Target, a DUF4377 domain-containing protein from Flaviramulus basaltis: MPKNWNRKKLIIFLLIIGILLNCTKNNEISDVNIRLSNISDLNFENIIVNPGSSERVNYGNIDSGMFSDYKNFEKAYGYGFVELTANGEKYSIVPIDYVGESPLRDGDYTYQLDLVKRDGGYSELTINLIQE

Starting nanobody, numbered sequentially along the chain: QVQLVESGGGLVQAGASLRLSCAASGSGLNSNAGRFGWYRQAPGKQRELVAAINAFDDSTNYADSVKGRFTISRDRAKNMVYLQMNSLKPEDTAVYYCNFAEFRGGKYEDSWGQGTQVTVSS

Folding the sequences together gives this model.
């Protein structure tokens, strides 16, 4: 093979591959990973979350004081729809919308979930964002 | 903004039943999101949640003191929320407020009615 011809072809080929790989990476909207943390005194069962993406996601069961695994989302917000059962009762957070809010930047996050007792003994599900 | 108007309060004897109604109106109601609640406040006490119903799926929660005696329900077509109060006790005497809570910006934001008086005599 001619030395100069092969080196120029290889450099052009590597540049084209680099451009294609960079273009496919740049087509991703978001790389947001969310896990759940149960900081309540109760075990959570049948946890369903929609962090502002197109679909609801099942996180399963999370015992008191434990974390879920991370799940990947193309788009997510600092809080979301959450539905779960604790001690035989159903709890939920149902956001009205995200108008005027920005999605999370790429990164790892925790939705910290708690059941906070209010006056009269009513428990309310709360959500707090932790950026890891 | 959601507007809430309560009705159905009054004076009743212990052991009686009473049904409160809350008429809801406004732009936020069409989302099928948020939470309706009945709160009560006795003289000299803090306002407390009595019952709540999720606007999305009609799931309910109750204060321990009223569980088994009170029932929250709604008519989605009429934008009405009800509190059926059975086996009333003098301790249930309070002003009862209808509430609608929207979850936005990571927290609940509340709208309140003006309240309806319930008095239970011994």
């Amino acid at each position: 093979m001619p030395k100069n011809w092969n080196r120029k072809k290889l450099i052009i080929f590597l540049l084209i591959i680099g451009i294609l790989l960079n273009c496919t990476k740049n087509n991703e909207i978001s790389d947001v990973n969310i896990r759940l943390s149960n900081i309540s005194d109760l075990n959570f069962e049948n946890i369903i979350v929609n962090p502002g993406s197109s679909e609801r996601v099942n996180y399963g069961n999370i015992d008191s004081g434990m974390f879920s695994d991370y799940k990947n989302f193309e788009k997510a917000y600092g809080y979301g729809f959450v539905e779960l059962t604790a001690n035989g009762e159903k709890y939920s957070i149902v956001p009205i919308d995200y108008v005027g809010e920005s999605p999370l930047r790429d990164g790892d996050y925790t939705y910290q979930l708690d059941l906070v007792k209010r006056d009269g003994g009513y428990s309310e599900l709360t959500i707090n964002l932790i950026q890891e | 903004q959601v507007q809430l108007v309560e009705s159905g309060g009054g004076l009743v004897q212990a052991g009686a039943s009473l049904r409160l109604s809350c008429a809801a109106s406004g732009s936020g109601l069409n989302s099928n999101a948020g939470r309706f609640g009945w709160y009560r406040q006795a003289p000299g006490k803090q306002r407390e949640l009595v019952a709540a119903i999720n606007a999305f799926d009609d799931s309910t929660n109750y204060a321990d003191s009223v569980k088994g005696r009170f029932t929250i329900s709604r008519d989605r077509a009429k934008n009405m929320v009800y509190l059926q109060m059975n086996s009333l006790k003098p301790e249930d005497t309070a002003v009862y407020y209808c509430n609608f809570a929207e979850f936005r910006g990571g927290k609940y934001e509340d709208s309140w009615g003006q309240g309806t008086q319930v008095t239970v005599s011994s």

All structures and effects on binding described here are computed, and none has been tested by experiment.

## Trial 1: CDR1 and CDR3

The binder receives valine in place of Ala33, phenylalanine in place of Gly105 and threonine in place of Asp110. The predicted effect is strongly negative.

Val33 rests against the target's Ile96. Phe105 keeps the glycine's backbone hydrogen bond to the target's Tyr79 and adds contacts with its Glu101, while position 110 stays clear of the target. These contacts do not explain the loss, though replacing a flexible glycine may strain the loop. The starting design remains the running best.

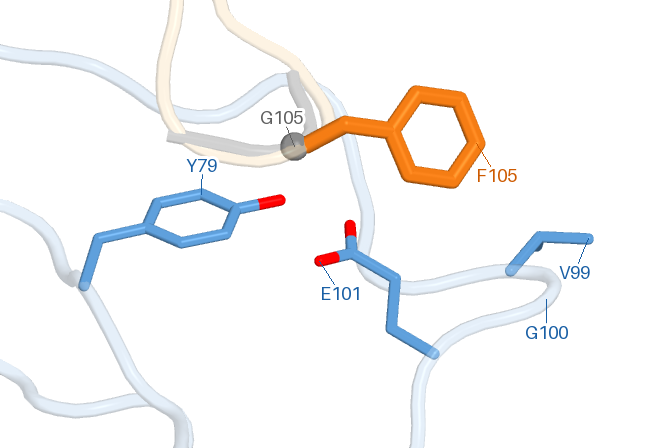
Phenylalanine in place of Gly105 near Tyr79 and Glu101, with the old residue gray, the new one orange and target residues blue. Dashes in these pictures mark polar contacts in a single prediction; only those that persist from model to model count as bonds in the text.

## Trial 2: Positions 57 and 108

Asparagine in place of Asp57 and proline in place of Tyr108 are expected to reduce affinity sharply.

The variant cannot be placed reliably on the target. Asp57 had formed a salt bridge with the target's Lys90, and Tyr108 had lain against its Glu124. Proline lacks both an aromatic ring and a backbone NH, so it may disturb CDR3 while also giving up contact surface.

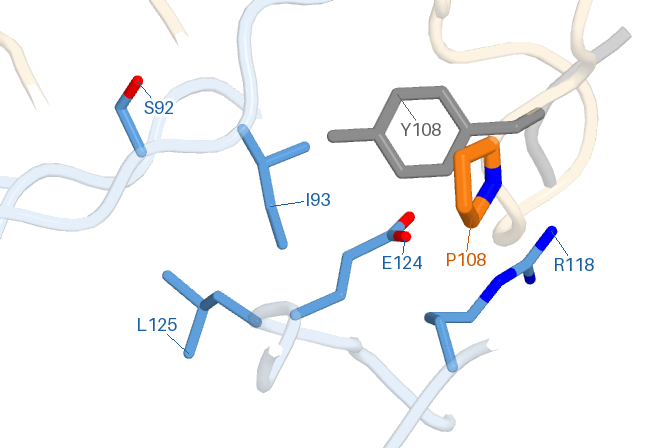
Proline in place of Tyr108, with the target's Ile93, Glu124 and Leu125.

## Trial 3: Two aromatic residues

With tyrosine in place of Phe56 and tryptophan in place of Tyr108, the binder is expected to gain affinity.

Tyr56 preserves the ring's contacts with the target's Phe81 and Val94 and adds a hydrogen bond to the target's Arg56. Trp108 still meets the target's Glu124, but also reaches Ile93 and hydrogen-bonds to the backbone of Leu125. Each substitution keeps an aromatic surface and gains a polar partner, so either could contribute. Both carry forward into the new running best.

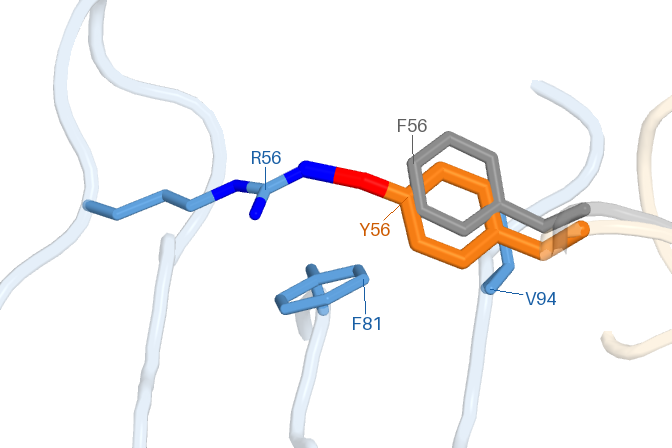
Tyrosine in place of Phe56, with the target's Arg56, Phe81 and Val94.

## Trial 4: Polar side chains at 56 and 103

Glutamate in place of Tyr56, together with asparagine in place of Phe103, is predicted to destabilize the complex.

Glu56 forms a salt bridge with the target's Arg56, but loses Phe81 and sits near the like-charged Glu83. Asn103 still touches the target's Ile93, yet gives up Tyr79 and the backbone hydrogen bond with Ile96. The binder's neighboring Arg104 and Gly105 lose their bonds to the target's Asp97 and Tyr79. One new salt bridge apparently cannot repay the loss of two rings.

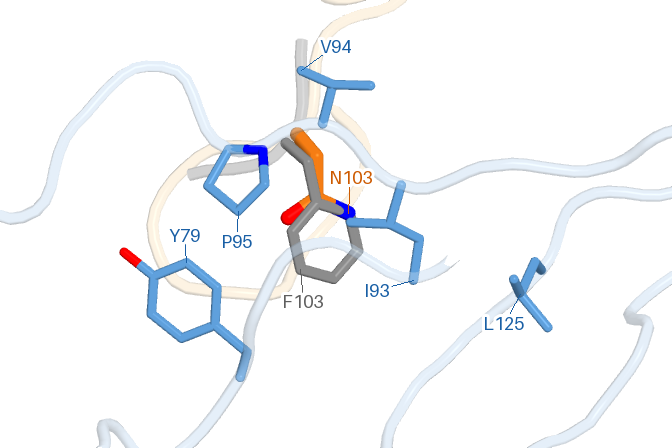
Asparagine in place of Phe103, with the target's Tyr79, Ile93 and Val94.

## Trial 5: CDR1 and CDR2

This trial puts valine in place of both Ala33 and Arg35, threonine in place of Asp57 and tyrosine in place of Asn61. The predicted effect is positive.

Arg35 had paired with the target's Glu124 but lay close to its positive Arg118. Asp57 had likewise paired with Lys90 while lying near the negative Glu83. The neutral replacements give up both salt bridges and remove both repulsions. Val33 and Val35 maintain contact with the target's Val94 and Tyr122, respectively, and Tyr61 settles against Gly121 and Tyr122.

The binder's Tyr39 and Asn99 also gain hydrogen bonds to the target's Asp119 and Arg118, although Asn54 loses one to Ser92. Relief of repulsion and fuller contact around Tyr122 may both help. All four substitutions join the running best.

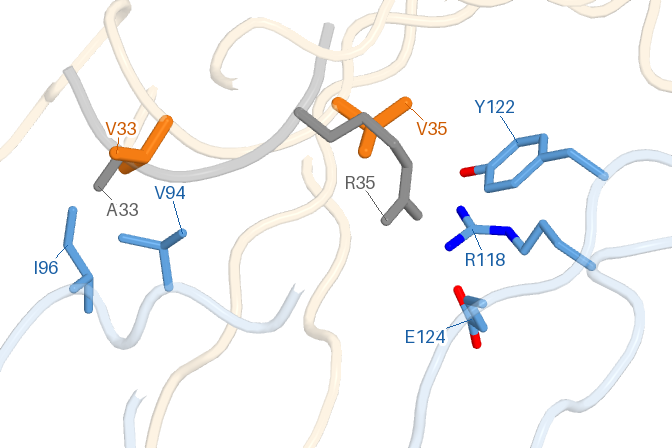
Valine in place of Arg35 and Ala33, with the target's Val94, Arg118, Tyr122 and Glu124.

## Trial 6: Positions 28, 61, 103 and 106

The substitutions are isoleucine in place of Gly28, alanine in place of Tyr61, tyrosine in place of Phe103 and threonine in place of Gly106. Together they are predicted to destabilize the complex greatly.

No dependable binding arrangement emerges. Alanine removes the ring that covered the target's Gly121 and Tyr122, and branched side chains replace two glycines at the edge of the interface. Any of these could be costly, and the effect of Tyr103 cannot be separated out.

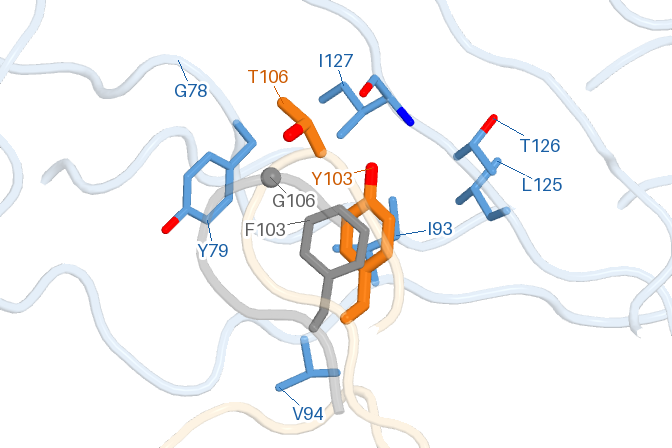
Tyrosine in place of Phe103 and threonine in place of Gly106, laid onto the earlier pose near the target's Tyr79, Ile93 and Ile127.

## Trial 7: Nonpolar side chains at 61, 103 and 105

Phenylalanine in place of Tyr61, valine in place of Phe103 and leucine in place of Gly105 have a strongly negative predicted effect.

Phe61 keeps the tyrosine's contacts. Val103 still touches the target's Tyr79 and Ile93 but loses the backbone hydrogen bond with Ile96, and Leu105 trades its hydrogen bond to Tyr79 for contact with Glu101. Bonds to the target's Asp97, Arg118 and Asp119 also vanish. Nonpolar contact alone seems insufficient to hold CDR3 in position.

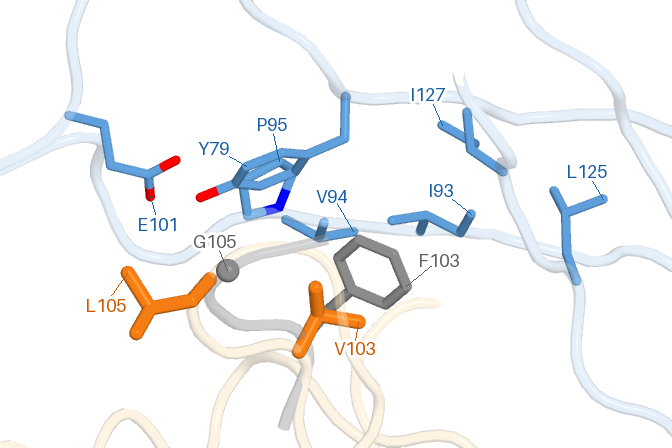
Valine in place of Phe103 and leucine in place of Gly105, with the target's Tyr79, Ile93 and Glu101.

## Trial 8: Positions 33, 57, 99 and 106

Here the binder takes methionine in place of both Val33 and Thr57, aspartate in place of Asn99 and tryptophan in place of Gly106. The combination is expected to reduce affinity.

Met33 stays on the target's Val94, Met57 reaches Glu83, Lys90 and Ser92, and Trp106 spreads over Gly78, Tyr79 and Leu129. Asp99 turns a hydrogen bond with the target's Arg118 into a salt bridge. Apart from a lost hydrogen bond between the binder's Tyr39 and the target's Asp119, the contacts offer little explanation. A more extensive interface need not be a more favorable one.

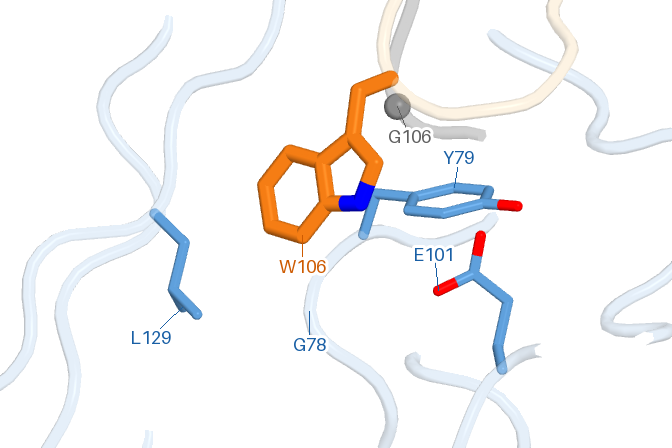
Tryptophan in place of Gly106, with the target's Gly78, Tyr79, Glu101 and Leu129.

## Trial 9: Two CDR3 positions

Serine in place of Phe103 and tyrosine in place of Asp110 are expected to reduce affinity substantially.

The binder adopts a different pose. Ser103 retains only the target's Tyr79, losing Ile93 and the backbone bond with Ile96. Tyr110 meets the target's Glu124 and Leu125, but the aspartate's salt bridge with Arg118 is gone. Removing two attachment points probably lets the binder slip.

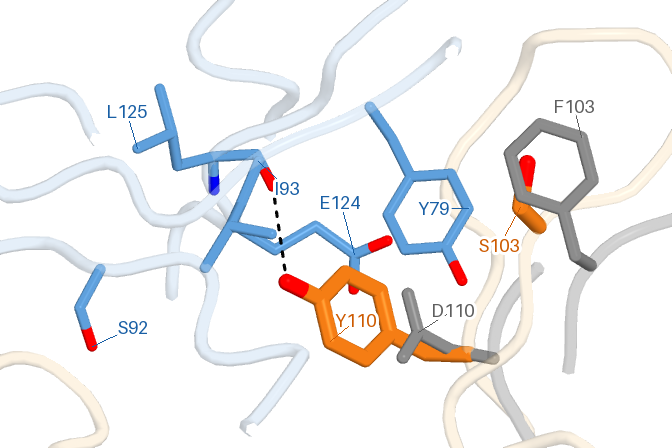
Serine in place of Phe103 and tyrosine in place of Asp110, with the old binder laid onto the new pose near the target's Tyr79, Glu124 and Leu125.

## Trial 10: Positions 61 and 106

For phenylalanine in place of Tyr61 and glutamate in place of Gly106, the predicted effect is markedly negative.

The modeled binding position is too uncertain to interpret. Phe61 preserved its contacts in trial 7, which casts some suspicion on Glu106, a charge introduced near the target's Tyr79 and Ile127. A role for the missing hydroxyl at 61 cannot be excluded.

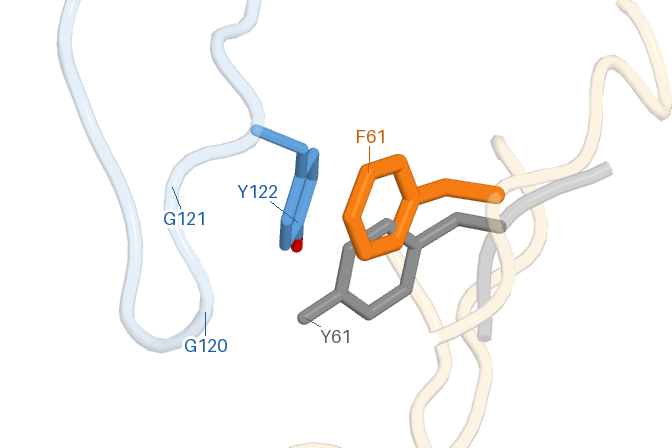
Phenylalanine in place of Tyr61, with the target's Gly120, Gly121 and Tyr122.

## Trial 11: Polar side chains at 52, 61 and 106

Introducing serine in place of Ala52, glutamate in place of Tyr61 and histidine in place of Gly106 is predicted to destabilize the complex severely.

Ser52 and Glu61 still touch the target's Tyr122, and Glu61 exchanges contact with Gly121 for a salt bridge with Lys117. His106 meets the target's Gly78 and Tyr79 and hydrogen-bonds to Glu101. However, the pose shifts, and the binder's Tyr39 loses its hold on the target's Arg118 and Asp119. The new polar bonds may come at the expense of the overall fit.

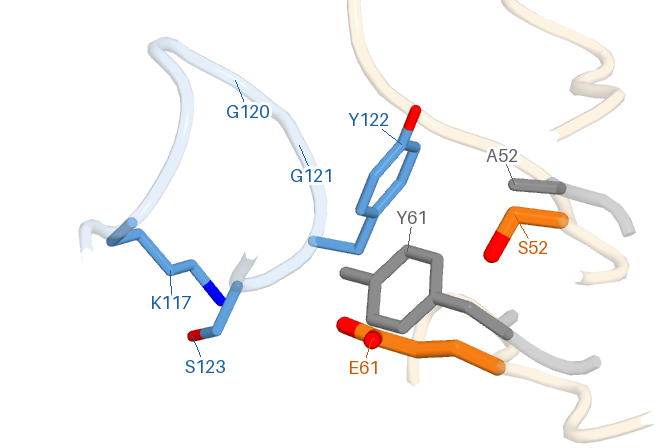
Glutamate in place of Tyr61 and serine in place of Ala52, with the target's Lys117, Gly121 and Tyr122.

## Trial 12: All three CDRs

This variant has proline in place of Val33, phenylalanine in place of both Tyr56 and Trp108, and asparagine in place of Asp110. A large drop in affinity is expected.

The binder sits differently on the target. Pro33 and Phe56 leave the target's Val94 for the region from Val99 to Glu101. Phe108 loses the hydrogen bond to Leu125 and moves to Tyr79, Ile93 and Ile127, while Asn110 bonds to Glu124 instead of Arg118. The discarded polar groups may have helped specify the earlier pose, though proline could also reshape CDR1.

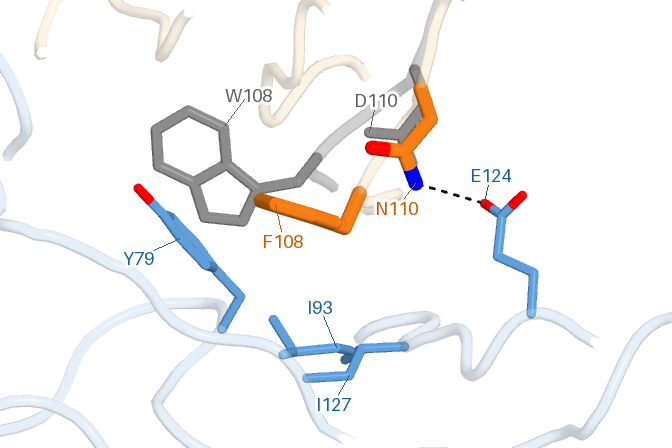
Phenylalanine in place of Trp108 and asparagine in place of Asp110, with the old binder laid onto the new pose near the target's Tyr79, Ile93, Glu124 and Ile127.

## Trial 13: Positions 54 and 103

With aspartate in place of Asn54 and isoleucine in place of Phe103, the predicted effect is strongly negative.

Position 54 only grazes the target's Ser92, before and after. Ile103 behaves much like valine did: it touches the target's Tyr79 and Ile93, but the backbone bond with Ile96 disappears, as do the bonds made by the binder's Asn99, Arg104 and Gly105. The repeated pattern suggests that a ring at 103 helps seat the whole loop.

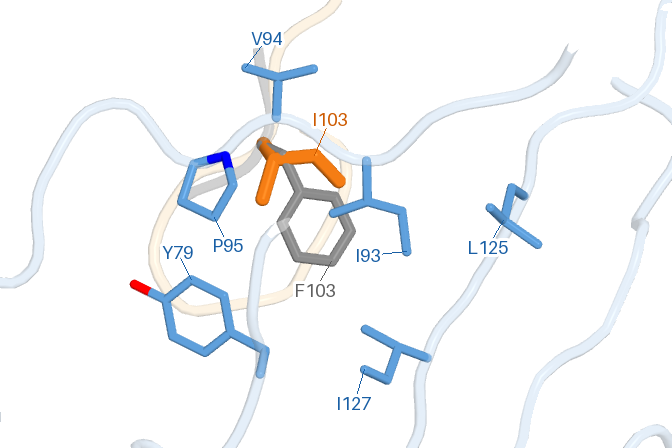
Isoleucine in place of Phe103, with the target's Tyr79, Ile93, Pro95 and Ile127.

## Trial 14: Positions 28, 61, 99 and 103

Lysine in place of Gly28, methionine in place of Tyr61, serine in place of Asn99 and arginine in place of Phe103 are predicted to destabilize the complex considerably.

Modeling yields no trustworthy placement. Two interface rings are removed at once, along with the asparagine that bonded to the target's Arg118. Arginine also seems ill suited to the largely nonpolar site beside the target's Tyr79 and Ile93.

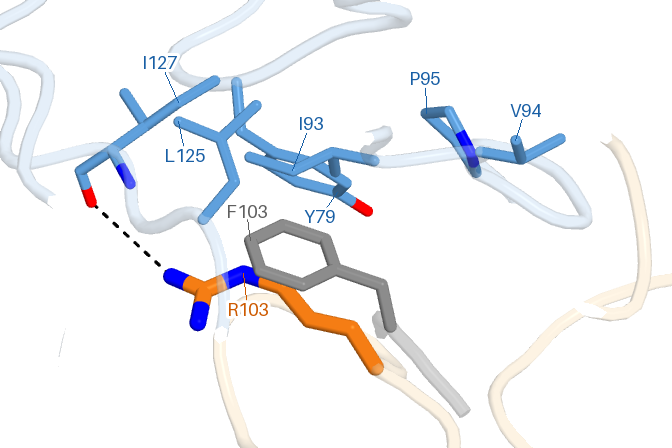
Arginine in place of Phe103, with the target's Tyr79, Ile93, Leu125 and Ile127.

## Trial 15: Positions 56, 61 and 102

The binder receives valine in place of Tyr56, histidine in place of Tyr61 and lysine in place of Glu102. Affinity is expected to fall steeply.

Val56 keeps the target's Val94 but loses Phe81 and Ser92, and His61 keeps Tyr122 but loses Gly121. Lys102 makes no lasting contact, whereas the glutamate had brushed the target's Ile96. Hydrogen bonds to the target's Arg118 and Asp119 go too. The smaller side chains probably cover too little of the surface the tyrosines occupied.

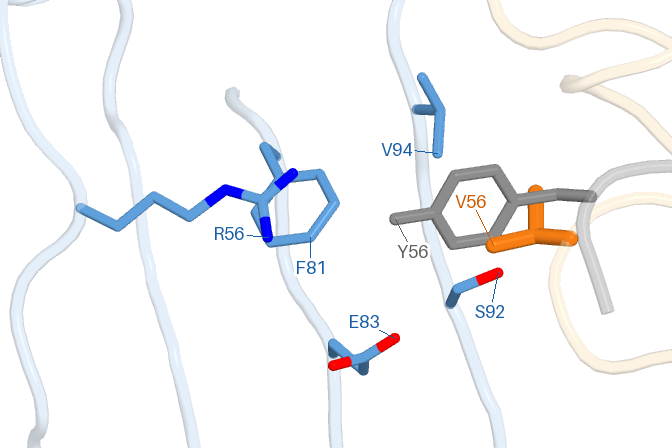
Valine in place of Tyr56, with the target's Phe81, Ser92 and Val94.

## Trial 16: Positions 58, 103 and 106

Glycine in place of Asp58, tyrosine in place of Phe103 and alanine in place of Gly106 are predicted to stabilize the complex.

Tyr103 preserves the contacts with the target's Tyr79 and Ile93 and the backbone bond with Ile96, which suggests it was not the main problem in trial 6. Ala106 turns a glancing contact with Tyr79 into a steady one by adding just a methyl group. Position 58 has no regular target partner, so any effect there is probably indirect. The individual contributions are unresolved, and all three substitutions enter the running best.

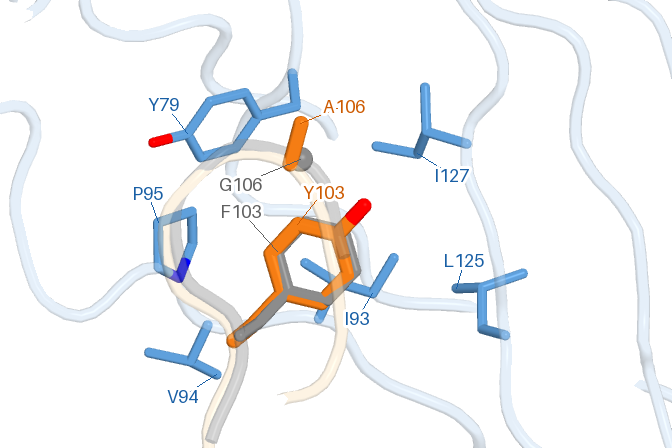
Tyrosine in place of Phe103 and alanine in place of Gly106, with the target's Tyr79, Ile93 and Ile127.

## Trial 17: Positions 56, 99 and 101

Serine in place of Tyr56, histidine in place of Asn99 and phenylalanine in place of Ala101 have a large negative predicted effect.

The variant finds no convincing position on the target. Serine is too short to reproduce Tyr56's contacts with the target's Phe81, Ser92 and Val94, which in the running best come with a hydrogen bond to Glu83. The two new rings may also crowd the target's Arg118, which their smaller predecessors only skimmed.

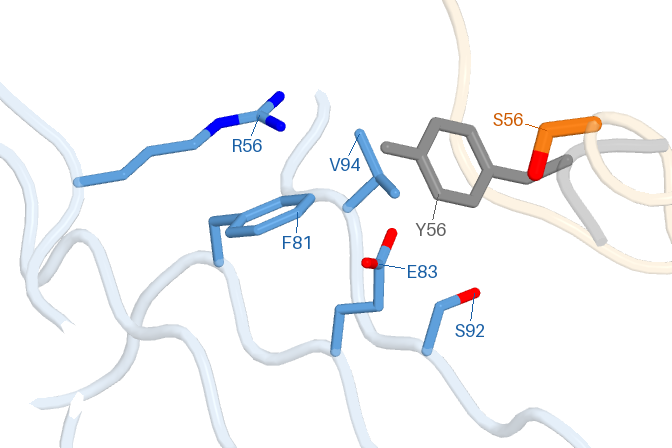
Serine in place of Tyr56, laid onto the earlier pose near the target's Phe81, Glu83, Ser92 and Val94.

## What the predictions favor

The best design overall comes from trial 16 and retains the substitutions of trials 3 and 5. Its interface is modeled with confidence, and it is expected to bind far better than the starting nanobody.

Final sequence: QVQLVESGGGLVQAGASLRLSCAASGSGLNSNVGVFGWYRQAPGKQRELVAAINAYTGSTYYADSVKGRFTISRDRAKNMVYLQMNSLKPEDTAVYYCNFAEYRGAKWEDSWGQGTQVTVSS

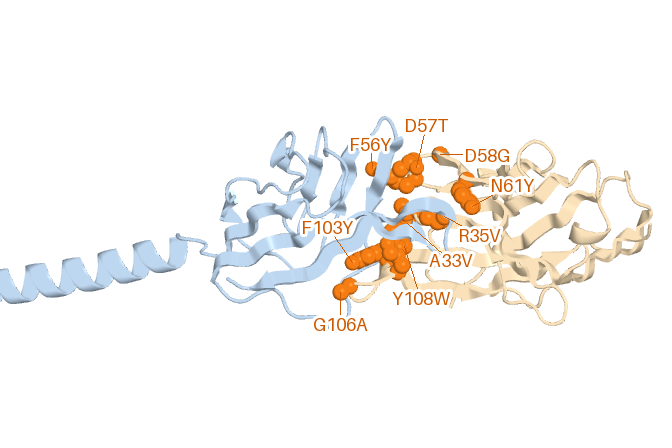
The final complex, with the target pale blue, the binder pale orange and side chains that differ from the start as orange spheres.

The predictions favor four aromatic anchors on the binder. Tyr56 covers the target's Phe81, Ser92 and Val94, and Tyr61 covers Gly121 and Tyr122. Tyrosine or phenylalanine at 103 lies against the target's Tyr79 and Ile93 while keeping a backbone bond with Ile96. Trp108 spans Ile93 and Glu124 and bonds to the backbone of Leu125.

Around these anchors, compact neutral side chains fare well: valine at 33 and 35, threonine at 57, and alanine at 52 and 106. The polar links to preserve run from the binder's Tyr39 to the target's Arg118 and Asp119, from Arg104 to Asp97, from Gly105 to Tyr79 and from Asp110 to Arg118.

The predictions argue against replacing the anchors with small, aliphatic or charged residues, adding bulk at 105 or 106, and forming salt bridges next to a like charge. Because every trial combines substitutions, these preferences are inferred from recurring patterns, and the clearest is the need for a ring at 103.